# A minibinder against a mixed polar and apolar face of carbonic anhydrase

This site on a carbonic anhydrase from Cyanobacteriota posed a problem of mixed chemistry. Apolar side chains lay among amides, hydroxyls and charges, so a binder had to cover greasy surface without leaving polar groups buried and unpaired. All structures and binding effects described here came from computation and would have to be checked at the bench.

Target sequence: MIEDIFMPIKRIISGLNDFQQNYFKAHQDLFQRLSRGQTPEILFITCCDSRIAPNLLTQTEPGEIFIIRNIGNIIPPYGTLNSSEGAGIEYAVQALNIKEIIICGHSLCGSIKGLLQLQNLYDQMPLVYDWLKVYGESIRRIIGENYSEYSGEELLSIATQTNVLNQIANLETYPVVRSRLHAGKLHLHAWVYEIETGRILAYDVKQNQFVPLEQEPFPVPDLLAIINPS

Starting 80-residue minibinder: NPEELTEEERKELQEMREFIIFLNLEIAKKYPEGKEIKEEMKRLKKEFLKNLKDPEKKREILEQAAELKERVKELKKEKQ

Predicted starting complex, target first:
């Protein structure tokens, strides 16, 4: 009977009632603690894609992860004026003292498809076009210079992985991030969520590739300080 | 400091950065040559950072980076 709802907002309102009657009642101690503040240890950066639900994916409660979402899980480099992402990163690192930053791209990403077909966006989505043109420029250069023989799903996967590593590198332009990395107080993680399988692929610096994530983490060192910065 | 760099210097830094990203995806320890290639990438970055204000040295380093990229592409074809 979900199909009989003419106004999608009614589905959301119904969910609020279920939340009040079930989850909130069952977790009142949690929400009492949350009323006193938040202490997440994880910053989770991912795409706005509706198929990604960070708390559901990681099986975490409200308050456990600080979340930043945008088109393409992009981090503008440090110094970009009025960056919402920059402000969020600074707050998470300075005010919340988070210990881990996850940049999580995903398979079948519409933003990466759009980046690879940028000319198709201008007429219909000029703001998305401008966003991807500016912040996807390095990805398009890497793909164009090195992967011109690739196409289809393989190219999409390569571009998705390239984008995640590019955002790791942009994150490293932030002074507060670099300082905490070098002090050993912060770790970065480069992930791709596979919508098809529910699995995470994590970039393993030792193998120089994204591999299925099991129980052991694969923190990424400072890429700009070269792979072996001793 | 990026804000102190000229436009040409920023482009050179971006090119080196994109080179590093490419190699981090293409070189794996499973190649016999992988360790050597990682060490050469590290050397090129170190020399680039040491010579940020020397246009001639940076050009030489970027040329060597381009050669290493082509070597990696050829290795990848051979292993496939």
């Amino acid at each position: 009977m979900i199909e009989d709802i003419f106004m999608p907002i009614k589905r959301i309102i119904s969910g609020l009632n279920d939340f009040q009657q079930n989850y909130f009642k069952a977790h009142q101690d949690l929400f009492q603690r949350l009323s006193r503040g938040q202490t997440p240890e994880i910053l989770f950066i991912t795409c706005c894609d509706s198929r990604i639900a960070p708390n559901l994916l990681t099986q975490t409660e409200p308050g456990e992860i600080f979340i930043i979402r945008n088109i393409g899980n992009i981090i503008p480099p440090y110094g970009t004026l009025n960056s919402s992402e920059g402000a969020g990163i600074e707050y998470a690192v300075q005010a919340l003292n988070i210990k881990e930053i996850i940049i999580c791209g995903h398979s079948l990403c519409g933003s990466i498809k759009g980046l690879l077909q940028l000319q198709n966006l201008y007429d219909q989505m000029p703001l998305v076009y401008d966003w991807l043109k500016v912040y996807g420029e390095s990805i398009r250069r890497i793909i164009g210079e090195n992967y011109s023989e690739y196409s289809g799903e393989e190219l999409l996967s390569i571009a998705t992985q390239t984008n995640v590593l590019n955002q790791i590198a942009n994150l490293e332009t932030y002074p507060v991030v670099r300082s905490r990395l070098h002090a050993g107080k912060l770790h970065l993680h480069a992930w791709v969520y596979e919508i098809e399988t529910g699995r995470i692929l994590a970039y393993d610096v030792k193998q120089n590739q994204f591999v299925p994530l099991e129980q052991e983490p694969f923190p990424v060192p400072d890429l700009l300080a070269i792979i072996n910065p001793s | 400091n990026p804000e102190e760099l000229t436009e040409e210097e920023r482009k050179e830094l971006q090119e080196m950065r994109e080179f590093i990203i490419f190699l981090n995806l293409e070189i794996a320890k499973k190649y016999p040559e992988g360790k050597e290639i990682k060490e050469e990438m590290k050397r090129l970055k170190k020399e680039f950072l040491k010579n940020l204000k020397d246009p001639e040295k940076k050009r030489e380093i970027l040329e060597q980076a381009a050669e290493l990229k082509e070597r990696v592409k050829e290795l990848k074809k051979e292993k496939q």

The binder's first helix supplied most of the starting interface, with lysines from the second and third helices also reaching the target. Each step made one substitution in the incumbent, the best design up to that point.

## The third helix and the adjoining face of the first

Step 1, p.Lys69Met in the third helix, was expected to hurt greatly. The lysine had formed a salt bridge with target Glu145 and had both hydrogen-bonded to and rested against target Asn146. Methionine offered similar reach without the charged amine, and the variant could not be placed reliably. Loss of that polar pairing was a plausible cause.

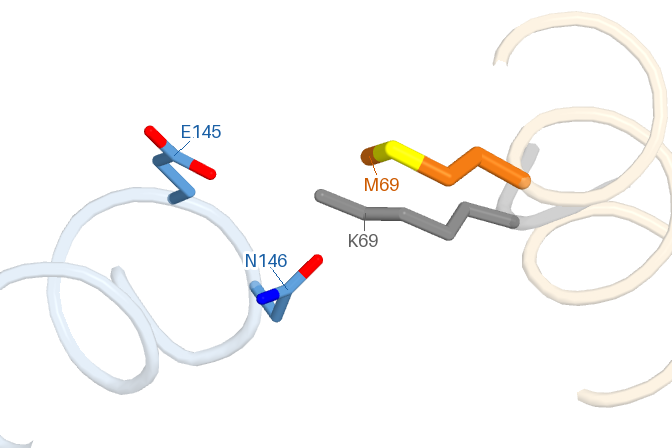
Binder p.Lys69Met laid onto the earlier pose, with the old side chain gray, the new one orange, and target Glu145 and Asn146 blue. Throughout, dashed lines are the polar contacts of just the one model drawn; some don't hold up in repeat predictions, and the text doesn't count them.

In step 2, p.Leu25Tyr in the first helix was also predicted to hurt badly. Leucine had nestled among target Gln161, Thr162, Leu165 and Phe210, whereas the tyrosine variant had no dependable binding position. The space may have been too tight for a rigid ring tipped with a hydroxyl.

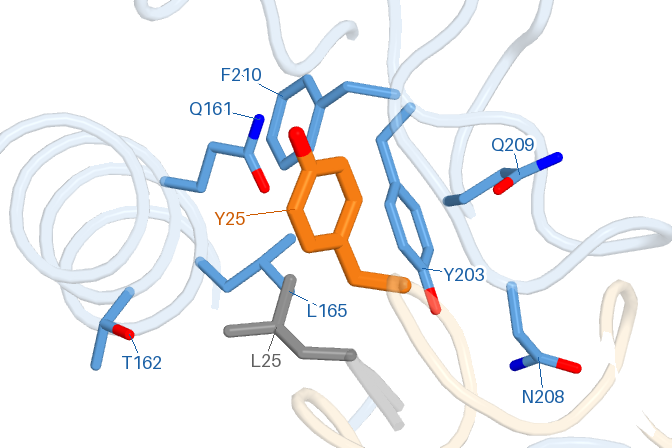
Binder p.Leu25Tyr laid onto the earlier pose, among target Gln161, Thr162, Leu165, Tyr203 and Phe210.

Step 3 brought p.Phe22Val, a turn away on the same helix, and was expected to hurt. The phenyl ring had lain against target Asn146 and Tyr147. A short, branched valine probably could not cover that surface, although the variant's placement was too uncertain to show new contacts.

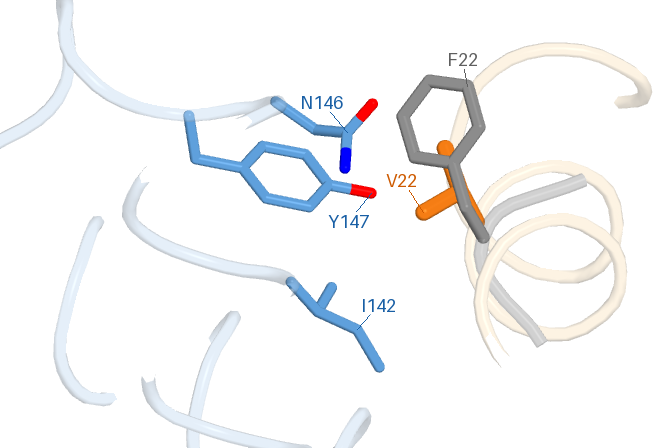
Binder p.Phe22Val beside target Ile142, Asn146 and Tyr147.

The prediction for step 4, p.Lys69His, was that it would hurt severely. No trustworthy arrangement emerged to replace the lysine's bonds to target Glu145 and Asn146. Histidine could hydrogen-bond but was shorter and likely uncharged. Together with methionine, it suggested that the starting design, still the incumbent, relied on a long cationic side chain here.

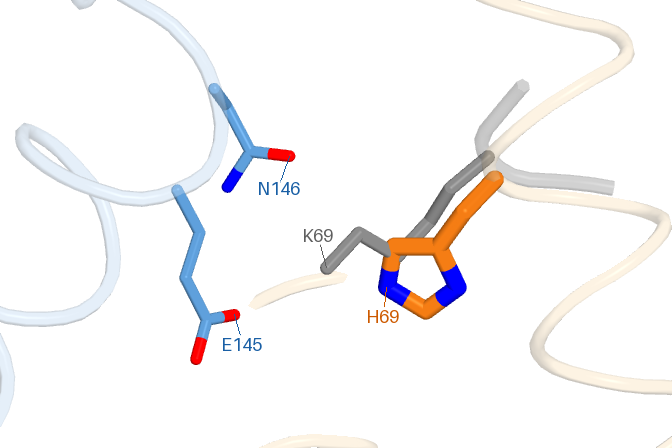
Binder p.Lys69His laid onto the earlier pose, near target Glu145 and Asn146.

## The target's C-terminal loop

Step 5, p.Lys45Tyr in the second helix, was expected to help greatly and became the incumbent. Lysine had only grazed target Leu223, Leu224 and Ala225, while tyrosine settled against target Leu224 and Ile226. A broad ring presumably suited this apolar stretch better than a flexible, charged chain.

The binder also shifted. Its Ile20 met target Leu224, its Lys29 met target Gln209, and its Lys30 hydrogen-bonded to target Tyr150. Hydrogen bonds from binder Glu26 to target Tyr147 and from binder Lys38 to the backbone of target Val205 dropped out, as did the salt bridge from binder Lys69 to target Glu145. The benefit may therefore have reflected the new seating as well as the ring's own contacts.

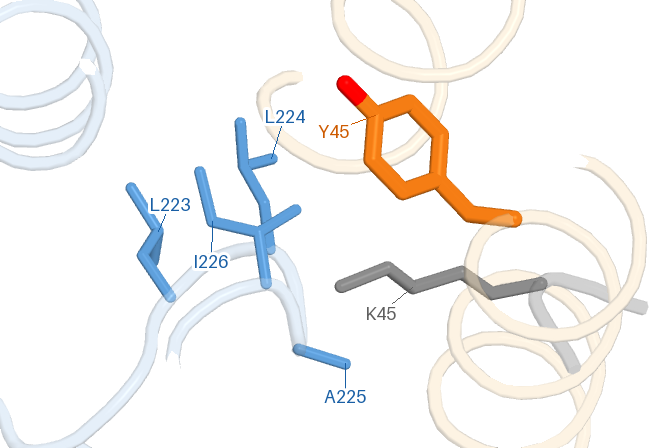
Binder p.Lys45Tyr with target Leu223, Leu224, Ala225 and Ile226.

Trimming the first helix with p.Ile20Val in step 6 was predicted to hurt. Valine still touched target Leu224, and binder Leu49 and Lys50 gained contacts with target Ile226 and Pro229, respectively. These contacts did not explain the decline, though the smaller side chain may have fitted less snugly.

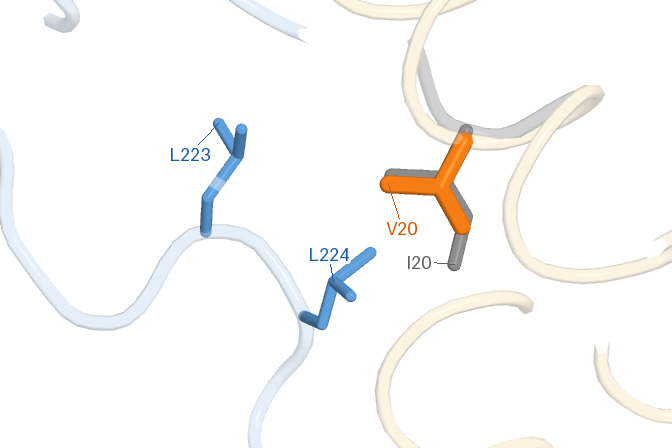
Binder p.Ile20Val next to target Leu223 and Leu224.

## The target's helices and the neighbouring loop

Step 7, p.Phe22Leu, was expected to hurt substantially, even though leucine met target Asn146 and Tyr147 just as phenylalanine had. With valine also disfavored, hydrophobicity alone seemed insufficient. A flat aromatic face may have matched the target's amide and ring better than either branched chain.

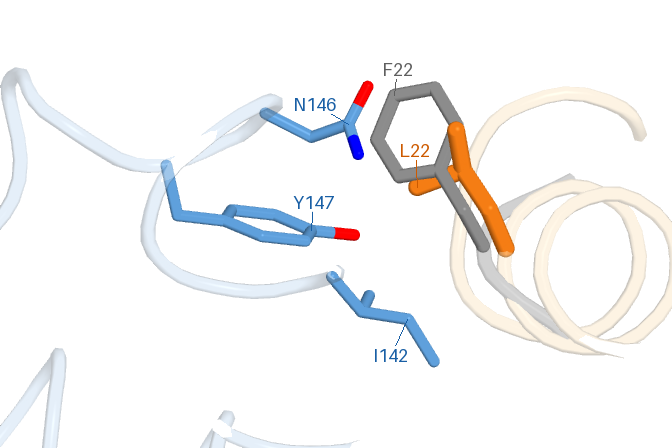
Binder p.Phe22Leu with target Ile142, Asn146 and Tyr147.

In step 8, the first-helix substitution p.Arg17Trp was predicted to hurt greatly. Arginine had hydrogen-bonded to target Asn166 and Asn170 while lying against Ala169 and Leu224. Tryptophan instead bonded to the backbone of target Leu165 and pressed on Ile168, Ala169, Ile226 and Ile227.

The binder moved, and despite some new contacts elsewhere, its Ile20 left target Leu224 and its Asn24 lost a hydrogen bond to target Tyr203. The bulky indole appeared to have found partners at the expense of the wider fit.

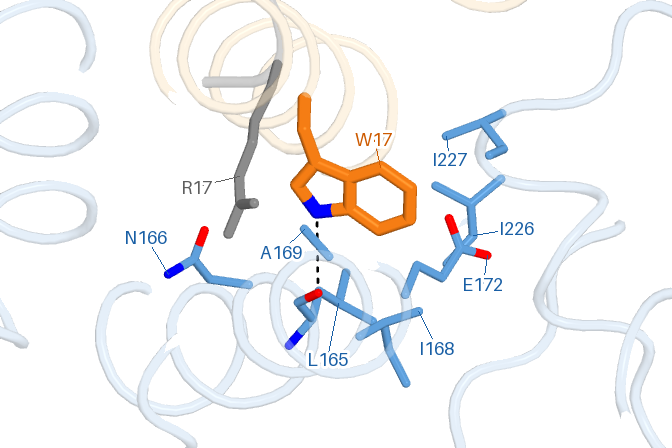
Binder p.Arg17Trp among target Leu165, Asn166, Ile168, Ala169, Ile226 and Ile227.

Step 9 placed p.Lys46Leu in the second helix, where it was expected to hurt. Leucine preserved the contact with target Pro229 but could not reproduce the lysine's hydrogen bond to the backbone of target Asn228. This part of the loop seemed to prefer a hydrogen-bond donor, despite the apolar stretch just before it.

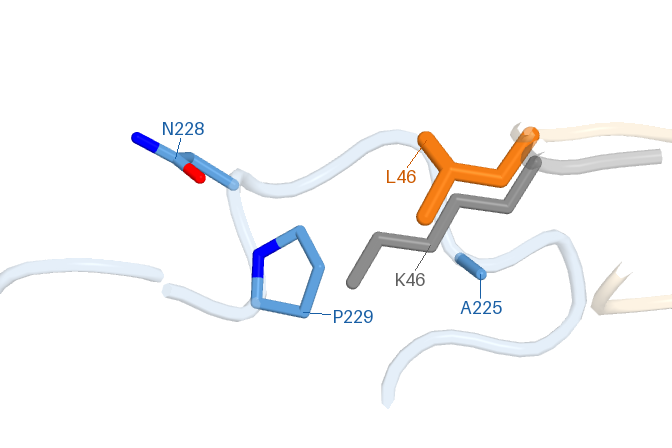
Binder p.Lys46Leu near target Ala225, Asn228 and Pro229.

Little change was expected from p.Arg17Lys in step 10, and the incumbent stayed. Lysine gave up the bond to the backbone of target Asn166 but kept those to the Asn166 and Asn170 side chains, along with the packing on Ala169 and Leu224. Arginine's guanidinium group thus looked dispensable.

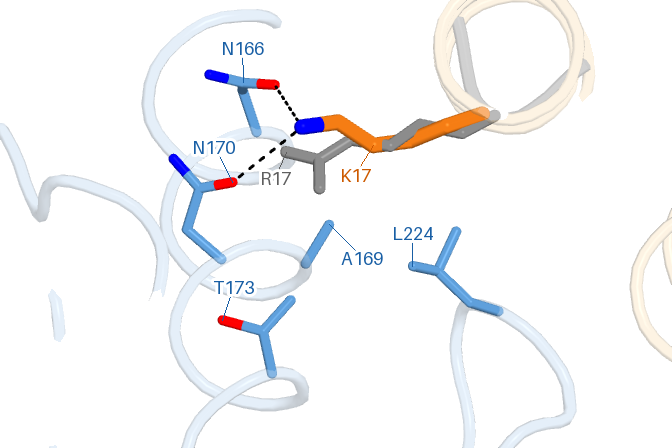
Binder p.Arg17Lys with target Asn166, Ala169, Asn170 and Leu224.

Step 11, p.Glu18Asn in the first helix, was predicted to hurt severely. Glutamate had made a salt bridge with target Arg141, hydrogen-bonded to target Ser138, and leaned on both of them and on Ile142. With the shorter, neutral amide, the binder had no convincing placement, plausibly because the charge pairing was gone.

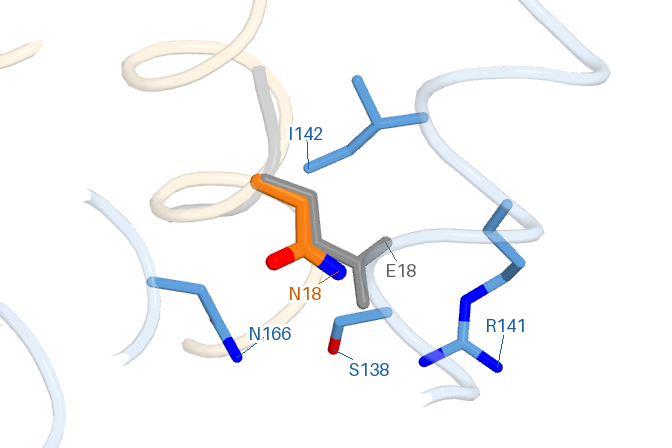
Binder p.Glu18Asn laid onto the earlier pose, near target Ser138, Arg141, Ile142 and Asn166.

Reversing the charge with p.Glu18Lys in step 12 was likewise expected to hurt greatly. The complex again could not be modelled with confidence. In the incumbent's arrangement, lysine would have put a positive charge near target Arg141 in place of the salt bridge, so both substitutions pointed to a need for the acid.

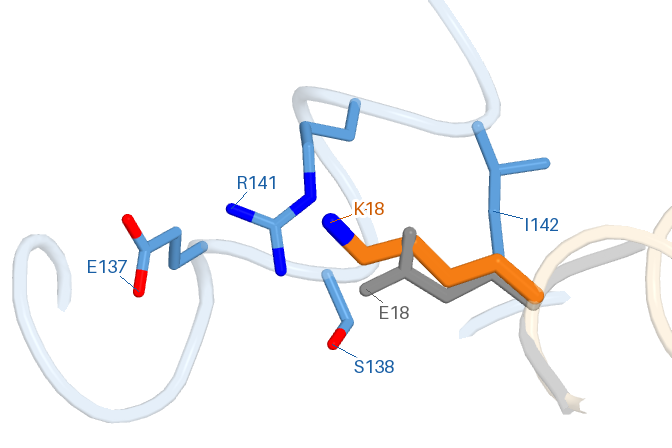
Binder p.Glu18Lys laid onto the earlier pose, near target Glu137, Ser138, Arg141 and Ile142.

Step 13, p.Arg17Val, was expected neither to help nor to hurt appreciably and was not kept. Of arginine's contacts, valine retained only target Leu224. Elsewhere, binder Ile21 reached target Thr162 and binder Glu26 regained its bond to target Tyr147, while binder Lys38 lost its bond to target Asn208. Either arginine's hydrogen bonds had contributed little, or these adjustments offset their loss.

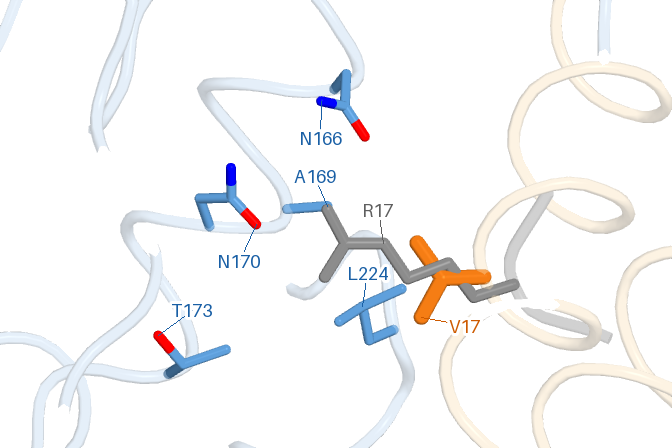
Binder p.Arg17Val with target Asn166, Ala169, Asn170 and Leu224.

## Around target Tyr147 and Arg141

In step 14, p.Phe22Tyr was expected to help and was carried forward as the incumbent. The ring still lay against target Asn146 and Tyr147, while binder Lys38 lost its hydrogen bond to target Asn208. No hydrogen bond to the target appeared for the added hydroxyl, so the contacts left the gain unexplained. Tyrosine may have preserved the aromatic fit while offering a more polar edge to water.

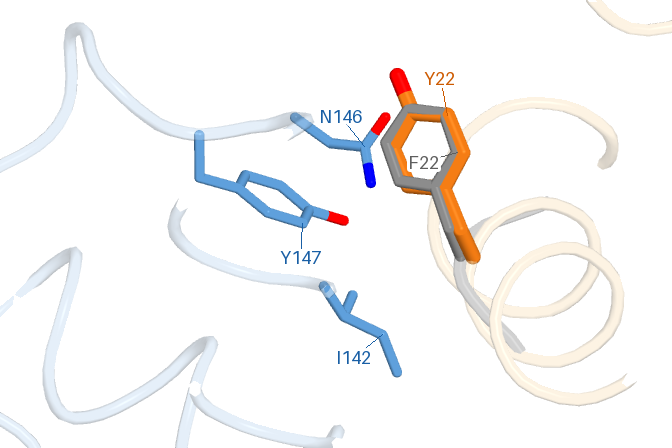
Binder p.Phe22Tyr beside target Ile142, Asn146 and Tyr147.

Step 15, p.Lys11Glu early in the first helix, was predicted to be about neutral and was not adopted. Neither side chain held a lasting contact with the target, which was probably why this charge reversal mattered so little.

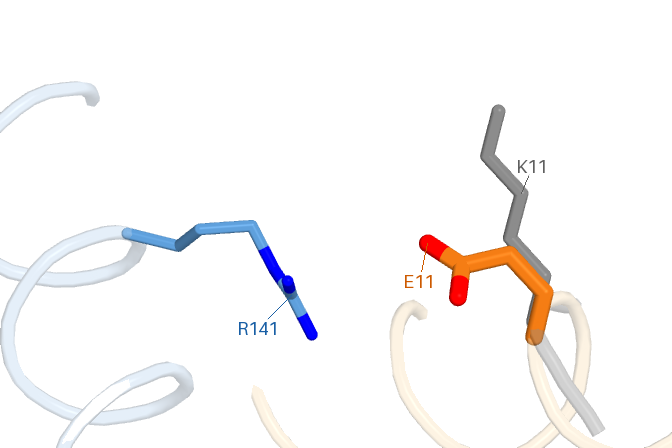
Binder p.Lys11Glu shown with target Arg141.

No real difference was expected from p.Glu26Asp in step 16, so glutamate remained. Both acids touched and hydrogen-bonded to target Tyr147 in this comparison, suggesting that a carboxylate could still reach from the first helix on a shorter chain.

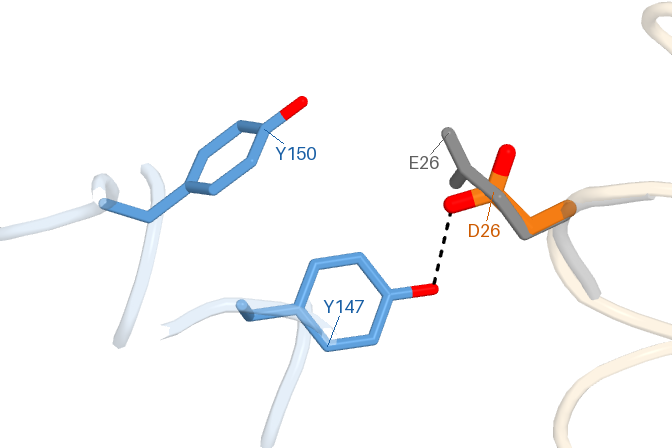
Binder p.Glu26Asp near target Tyr147 and Tyr150.

## The whole interface

The best design carried p.Lys45Tyr and p.Phe22Tyr. Together they were expected to help greatly relative to the start, and the interface was modelled with confidence.

Final sequence: NPEELTEEERKELQEMREFIIYLNLEIAKKYPEGKEIKEEMKRLYKEFLKNLKDPEKKREILEQAAELKERVKELKKEKQ

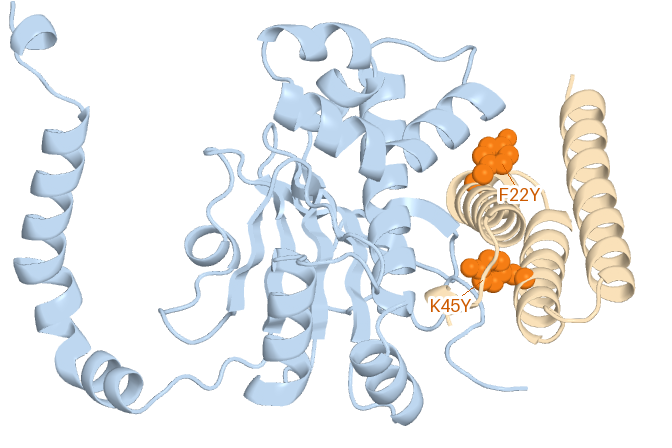
The final complex, with the target pale blue, the binder pale orange, and side chains that differ from the start as orange spheres.

On the binder's first helix, the predictions favored an acid at position 18 facing target Arg141, an aromatic ring at 22, preferably tyrosine, against target Asn146 and Tyr147, and leucine at 25 beside target Leu165 and Phe210. Along the target's C-terminal loop, they favored binder Ile20 and Tyr45 on the apolar surface and a donor such as binder Lys46 at the backbone. Binder Gln14, Ile21 and Asn24 also made contacts throughout the first helix's footprint but were never varied.

Binder position 17 tolerated lysine or valine, 11 accepted either charge, and 26 accepted either acid. Binder Lys69 mattered in the starting design but was absent from the final interface and was not retested. The predictions argued against bulky rings at 17 or 25, aliphatic replacements at 22, a shorter chain at 20, loss of the donor at 46, and removing or reversing the charge at 18.